# Mutations in a minibinder against competence protein ComK

The binder covered a surface of Bacillaceae ComK formed mostly by β-strands, with hydrophobic side chains set among polar and positively charged ones. The 63-residue starting design laid two helices, joined by an acidic loop, across it. All structures and mutational effects described here were computed, not measured.

Target sequence: MNLFIQGHYIITYSLMYMISRYDRYGNPFTQIVETGRTIFINKSPIEVLAYSLRCIGCTLDGAIESSKWMLKMEKMVPIVANPFQEVVLFPTRSLTHEDSIWFNPYHIRRTSNIKGKTLIILSNLSSLYIPTRISSFNTKIQSVEQLKKMTTEVANGTFTMVLESEKRKEVKKTNTKQKD

Starting design: MSPEEFERLVQQIEQRHFEEFEKLYEKLEKDDDDDDDEFDQFYEAQVKYFDEIDDLLDEYQDS

Predicted starting complex, target first:
């Protein structure tokens, strides 16, 4: 009986990172680390993300495909987890690795190179040390910022898809497949 | 144990980990010698933290 372990979690701006944990039987859990608290979910990080997106009318697969398309990336893309609070997360490993750590760059105050690995200082001054080169980690932070910028411009009606407008004019059946 | 005690114990573990990392980081700033022992100390402190969290989680689930 897991009185403090929750079954679901909706991702908000308070999330600093989430990481896989496993009990002694190998069952997956997600440790959700917010600025002021830690929460445990009896689902994997991918399942947490999928549930949170479904609650706002999206799918995880759709969010992944959108990010790949917008950023012209093939792997390990950042995901818009909550567009209403502008929460975009990125993984440290591929989505198929259950050991991936999902970060919210809003809460990353500083990254430091220590012996070829990355020390991360978070907004509540806690830290996390990961075996990833700092250049690779910072590149992912930059991709999140690019994705946030593009999605914000679309939401405000200022992004006209000029980069893709020529190709999109050939496919002018709008709302046909996504209409109720 | 109660959900409130579990939360408090998690916070205690996080506070000790924060203090241990601060000490390790201060040592790194004072010493210009970048050897592998300093990396091992950060890594082992983090493993200890996650091990304590896992043990507490197992204990809570068993109660």
């Amino acid at each position: 009986m897991n009185l403090f372990i929750q079954g679901h979690y909706i991702i908000t701006y308070s999330l600093m990172y989430m990481i896989s944990r496993y009990d002694r039987y190998g069952n997956p859990f997600t440790q959700i680390v917010e600025t002021g608290r830690t929460i445990f979910i009896n689902k994997s990080p991918i399942e947490v993300l999928a549930y949170s997106l479904r609650c706002i009318g999206c799918t995880l697969d759709g969010a992944i495909e959108s990010s790949k398309w917008m950023l012209k990336m093939e792997k390990m893309v950042p995901i818009v987890a909550n567009p209403f609070q502008e929460v975009v997360l990125f993984p440290t490993r591929s989505l198929t690795h259950e050991d991936s750590i999902w970060f919210n760059p809003y809460h990353i105050r500083r990254t430091s190179n220590i012996k070829g690995k990355t020390l991360i200082i978070l907004s509540n001054l806690s830290s996390l040390y990961i075996p990833t080169r700092i250049s690779s980690f910072n590149t992912k932070i930059q991709s999140v910022e690019q994705l946030k910028k593009m999605t914000t411009e679309v939401a405000n009606g200022t992004f006209t898809m000029v980069l893709e407008s020529e190709k999109r004019k050939e496919v002018k059946k709008t709302n046909t497949k996504q209409k109720d | 144990m109660s959900p409130e005690e579990f939360e408090r114990l998690v916070q205690q573990i996080e506070q000790r980990h924060f203090e241990e990392f601060e000490k390790l980081y201060e040592k790194l700033e004072k010493d210009d010698d970048d050897d592998d022992d300093e990396f091992d100390q950060f890594y082992e402190a983090q493993v200890k933290y996650f091990d304590e969290i896992d043990d507490l989680l197992d204990e809570y689930q068993d109660s």

Each mutant was built on the working design, the best so far, and compared with it.

## 1. Positions 14 and 49

With E to Q at position 14 and Y to L at position 49, predicted binding moved downward. Binder E14 had hydrogen-bonded to target T38, and binder Y49 to target Q31. The mutant could not be placed reliably, and neither mutation could be blamed alone. Both were discarded.

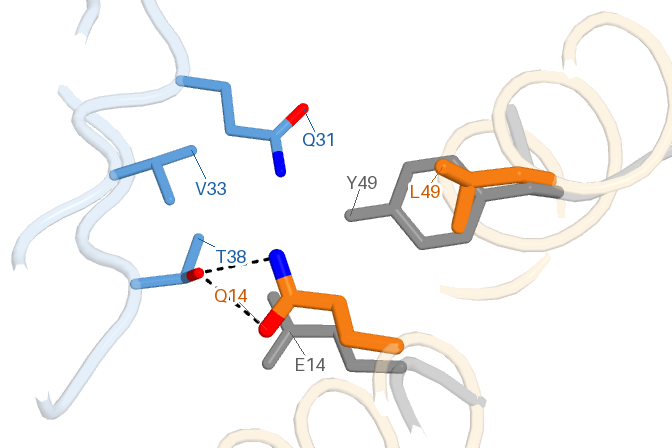
Mutations at binder positions 14 and 49 near target Q31, V33 and T38, with old side chains gray, new ones orange and target residues blue. The close-ups each come from a single predicted structure, whose polar contacts are dashed; the text follows the consensus of the predictions, so the two can differ.

## 2. Positions 21 and 34

The predicted effect of F to Y at position 21 and D to N at position 34 was neither stronger nor weaker binding. In helix 1, F21 had rested against target L119, S127 and Y129; tyrosine kept only S127. The loop lost its backbone hydrogen bond from position 34 to target K115, but binder D36 formed a salt bridge there, perhaps compensating. Neither mutation was kept.

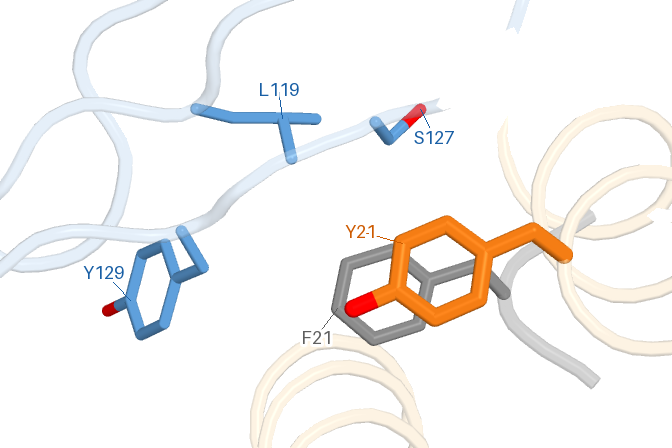
F to Y at position 21, with target L119, S127 and Y129.

## 3. Position 25

Y to I at position 25 meant better predicted binding. This helix 1 tyrosine had hydrogen-bonded to target R110 and leaned on L119. Isoleucine kept only the L119 contact, suggesting that a compact aliphatic group suited this hydrophobic spot more than a polar ring did. The mutant became the working design.

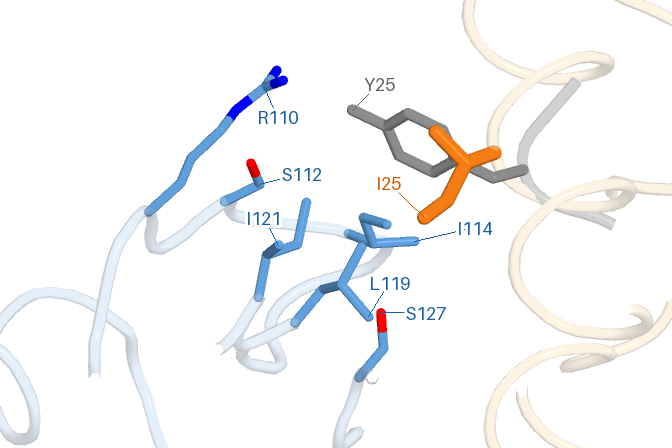
Y to I at position 25, with target R110, L119 and their neighbours.

## 4. Position 42

When F to T at position 42 was introduced, the modelled complex was about as tight as before. The helix 2 phenylalanine had spanned target I114, L119 and Y129, while threonine reached only Y129. The large ring appeared dispensable, but the mutation was not retained.

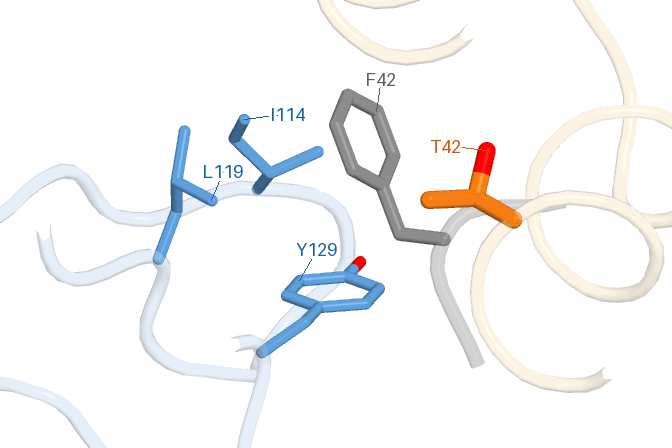
F to T at position 42, with target I114, L119 and Y129.

## 5. Position 49

The mutant with Y to H at position 49 was predicted to perform on par with the working design. Histidine lost the hydrogen bond to target Q31, while binder F50 and L57 regained contacts with target L128 and F40, respectively. The bond was apparently not essential, though Y49 stayed.

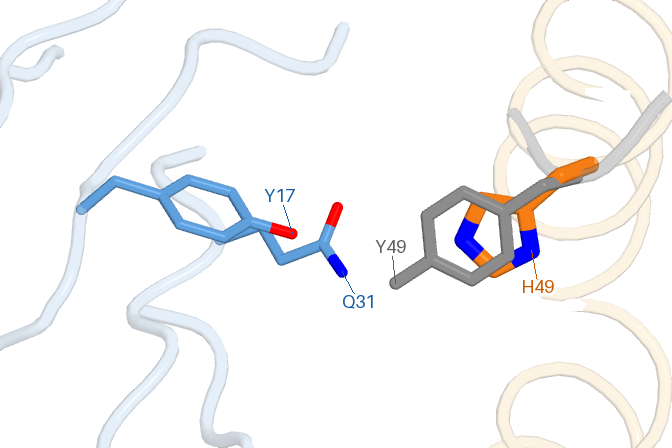
Y to H at position 49, with target Y17 and Q31.

## 6. Position 18

For F to W at position 18, the direction of predicted binding was downward. Both rings lay against target L125 and S126, so the contacts did not explain the decline. Tryptophan may have been too bulky for this part of helix 1, and it was dropped.

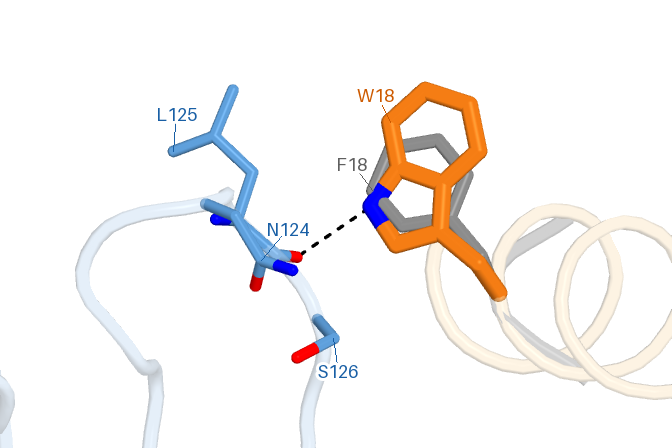
F to W at position 18, with target N124, L125 and S126.

## 7. Positions 21, 25 and 50

F to Y at position 21, I to Y at position 25 and F to Q at position 50 were predicted to give much weaker binding. No dependable bound structure emerged. The mutant reversed the gain at position 25 and put a polar amide where binder F50 had covered target I19 and R21. Losing that nonpolar cover was a plausible cause, but was not tested alone. All three were rejected.

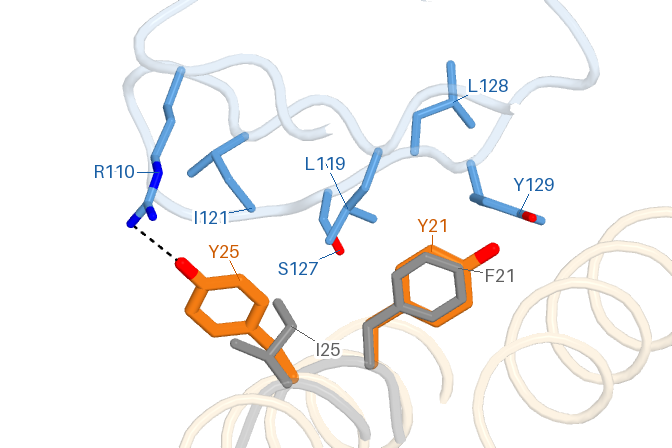
F to Y at position 21 and I to Y at position 25, with target R110, L119, I121 and S127 to Y129.

## 8. Position 58

D to P at position 58 meant far worse predicted binding. The aspartate had lain against target R24 and hydrogen-bonded to its backbone; with proline, the binder's placement became uncertain. Proline lacks a backbone amide hydrogen and probably distorted helix 2 as well as removing the contact. D58 was retained.

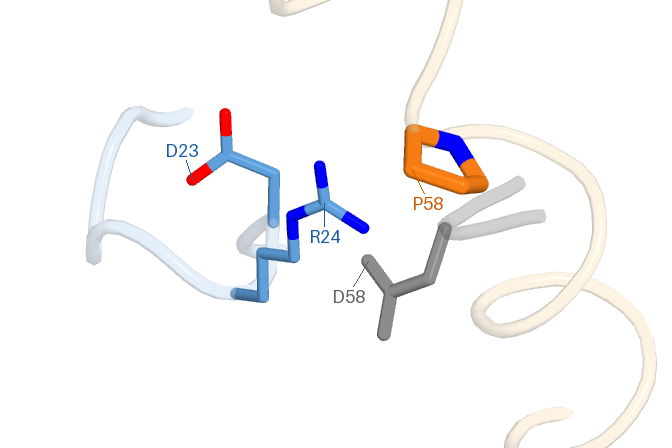
D to P at position 58, with target D23 and R24.

## 9. Positions 6, 42 and 46

When F to W at position 6, F to Y at position 42 and Q to Y at position 46 were introduced, the modelled complex was weaker. Binder W6 kept target F4 but lost F40. Binder Y42 lost target I114 and L119 and took over the hydrogen bond to the Y129 backbone from position 46, where tyrosine met target L95 instead. The binder shifted, possibly because of the combined bulk, and the set was discarded.

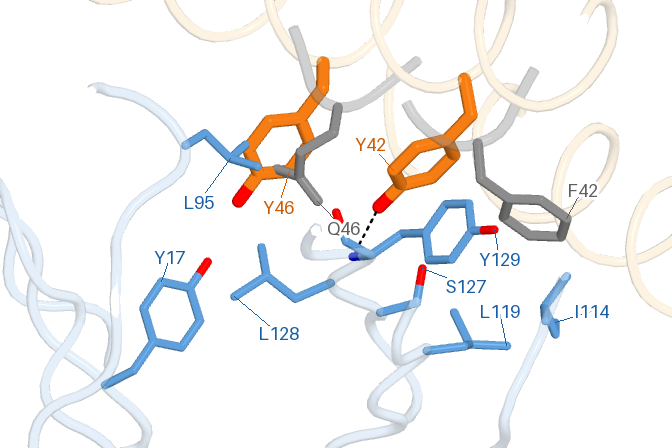
F to Y at position 42 and Q to Y at position 46, with target L95, I114, L119, Y129 and nearby residues.

## 10. Position 42

The mutant with F to L at position 42 was predicted to outperform the working design. Leucine kept target Y129 but gave up I114 and L119, and binder Y43 gained target K117. Threonine had kept the same contact without benefit, so leucine's greater hydrophobicity or helix propensity may have mattered. L42 was carried forward.

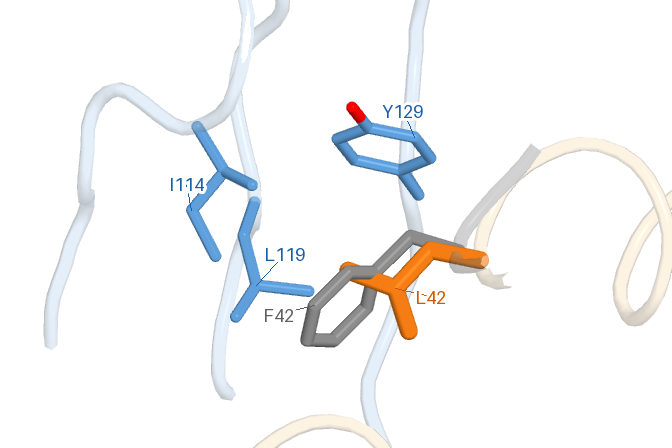
F to L at position 42, with target I114, L119 and Y129.

## 11. Positions 3, 18 and 21

With P to K at position 3, F to I at position 18 and F to T at position 21, predicted binding moved upward. Binder position 3 lost its marginal contacts, I18 kept target L125 and S126, and T21 only grazed target S127, leaving Y129. The binder shifted: its I25 reached target I121, and its E29 formed a salt bridge with target R110 and a hydrogen bond with S112. Smaller side chains may have let helix 1 settle differently, although no mutation could be credited individually. All three were adopted.

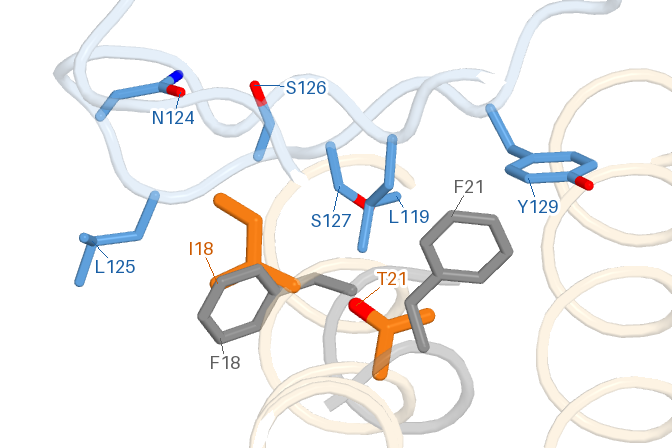
F to I at position 18 and F to T at position 21, with target L119, N124 to S127 and Y129.

## 12. Positions 10 and 39

The effect of V to D at position 10 and F to Q at position 39 was predicted to be weaker binding. Binder D10 replaced packing against target T38 with hydrogen bonds. Binder Q39 kept target K115 and hydrogen-bonded to Y129, but lost I114. The new bonds may not have repaid the cost of removing water from polar groups. Neither mutation was kept.

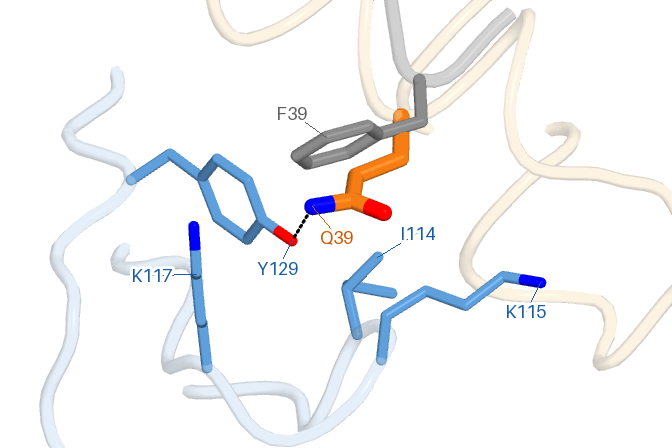
F to Q at position 39, with target I114, K115, K117 and Y129.

## 13. Positions 17, 21 and 62

H to W at position 17, T to H at position 21 and D to E at position 62 meant far worse computed binding. Binder W17 only brushed the target, H21 hydrogen-bonded to target S127, and E62 preserved the salt bridge with target R24. However, binder E29 lost target S112, and binder D58 lost a salt bridge with R24. Renewed bulk on helix 1 was one possible cause. The set was rejected.

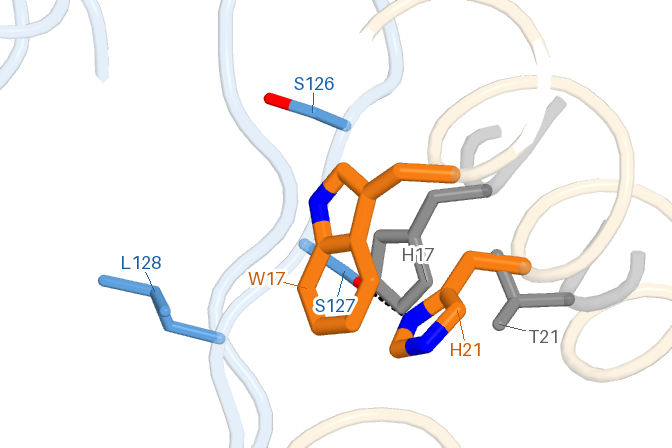
H to W at position 17 and T to H at position 21, with target S126, S127 and L128.

## 14. Positions 37 and 43

When D to E at position 37 and Y to L at position 43 were introduced, the modelled complex was tighter. Neither residue at position 37 made lasting contact with the target. Binder L43 sat against target Y129, which tyrosine had only skimmed, and binder L28 regained target I114. Better nonpolar packing or glutamate's greater helix propensity could have helped. Both mutations were kept.

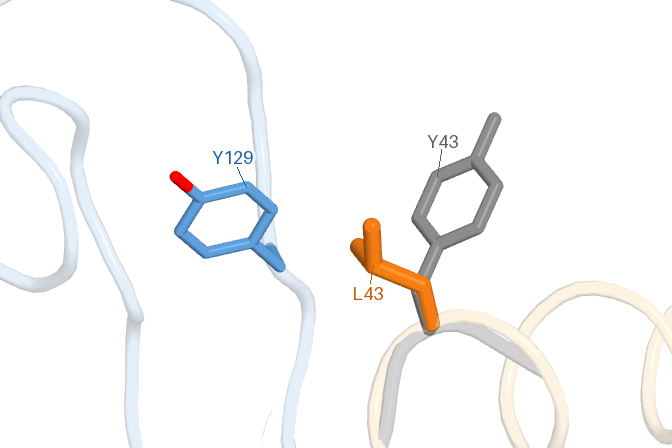
Y to L at position 43, with target Y129.

## 15. Positions 30 and 39

The mutant with K to R at position 30 and F to A at position 39 was predicted to match the working design. Position 30 engaged the target in neither form. Alanine kept target K115 but lost I114 and Y129, while binder L42 picked up Y129, perhaps offsetting the loss. Neither mutation was adopted.

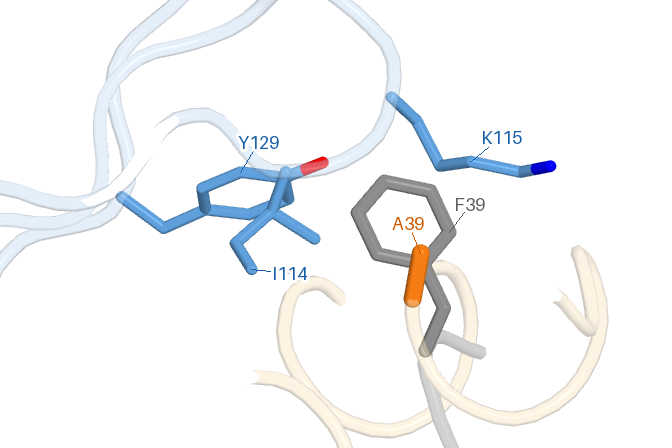
F to A at position 39, with target I114, K115 and Y129.

## Final design

Mutant 14 was the best overall, with a confidently modelled interface and predicted binding far better than at the start. It carried K3, I18, T21, I25, E37, L42 and L43.

Final sequence: MSKEEFERLVQQIEQRHIEETEKLIEKLEKDDDDDDEEFDQLLEAQVKYFDEIDDLLDEYQDS

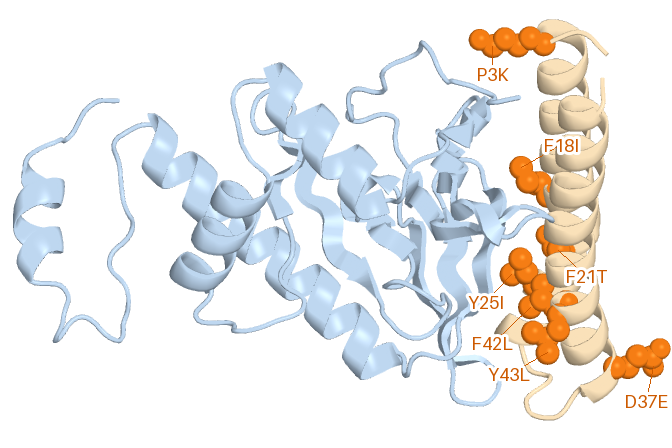
The final complex, with the target pale blue, the binder pale orange and side chains differing from the start as orange spheres.

The predictions favored medium-sized aliphatic side chains on the binder: I25 against target L119 and I121, L42 against L119 and, within combined mutants, I18 against L125 and L43 against Y129, alongside a small residue at position 21. Further nonpolar contacts came from binder F6, V10, I53 and L57 around target F40, and binder F50 over target I19 and L128.

Acidic binder residues E29, D36, D54 and D62 paired with target R110, K115, R21 and R24, respectively. Binder E14 and Q46 hydrogen-bonded to target T38 and the Y129 backbone, though none of these polar contacts was tested alone. Binder F39 and Y49 appeared replaceable.

The predictions disfavored tryptophan at position 18, tyrosine at position 25 and proline at position 58. Less certainly, they argued against added bulk at positions 17 and 21, and polar replacements at positions 10 and 50.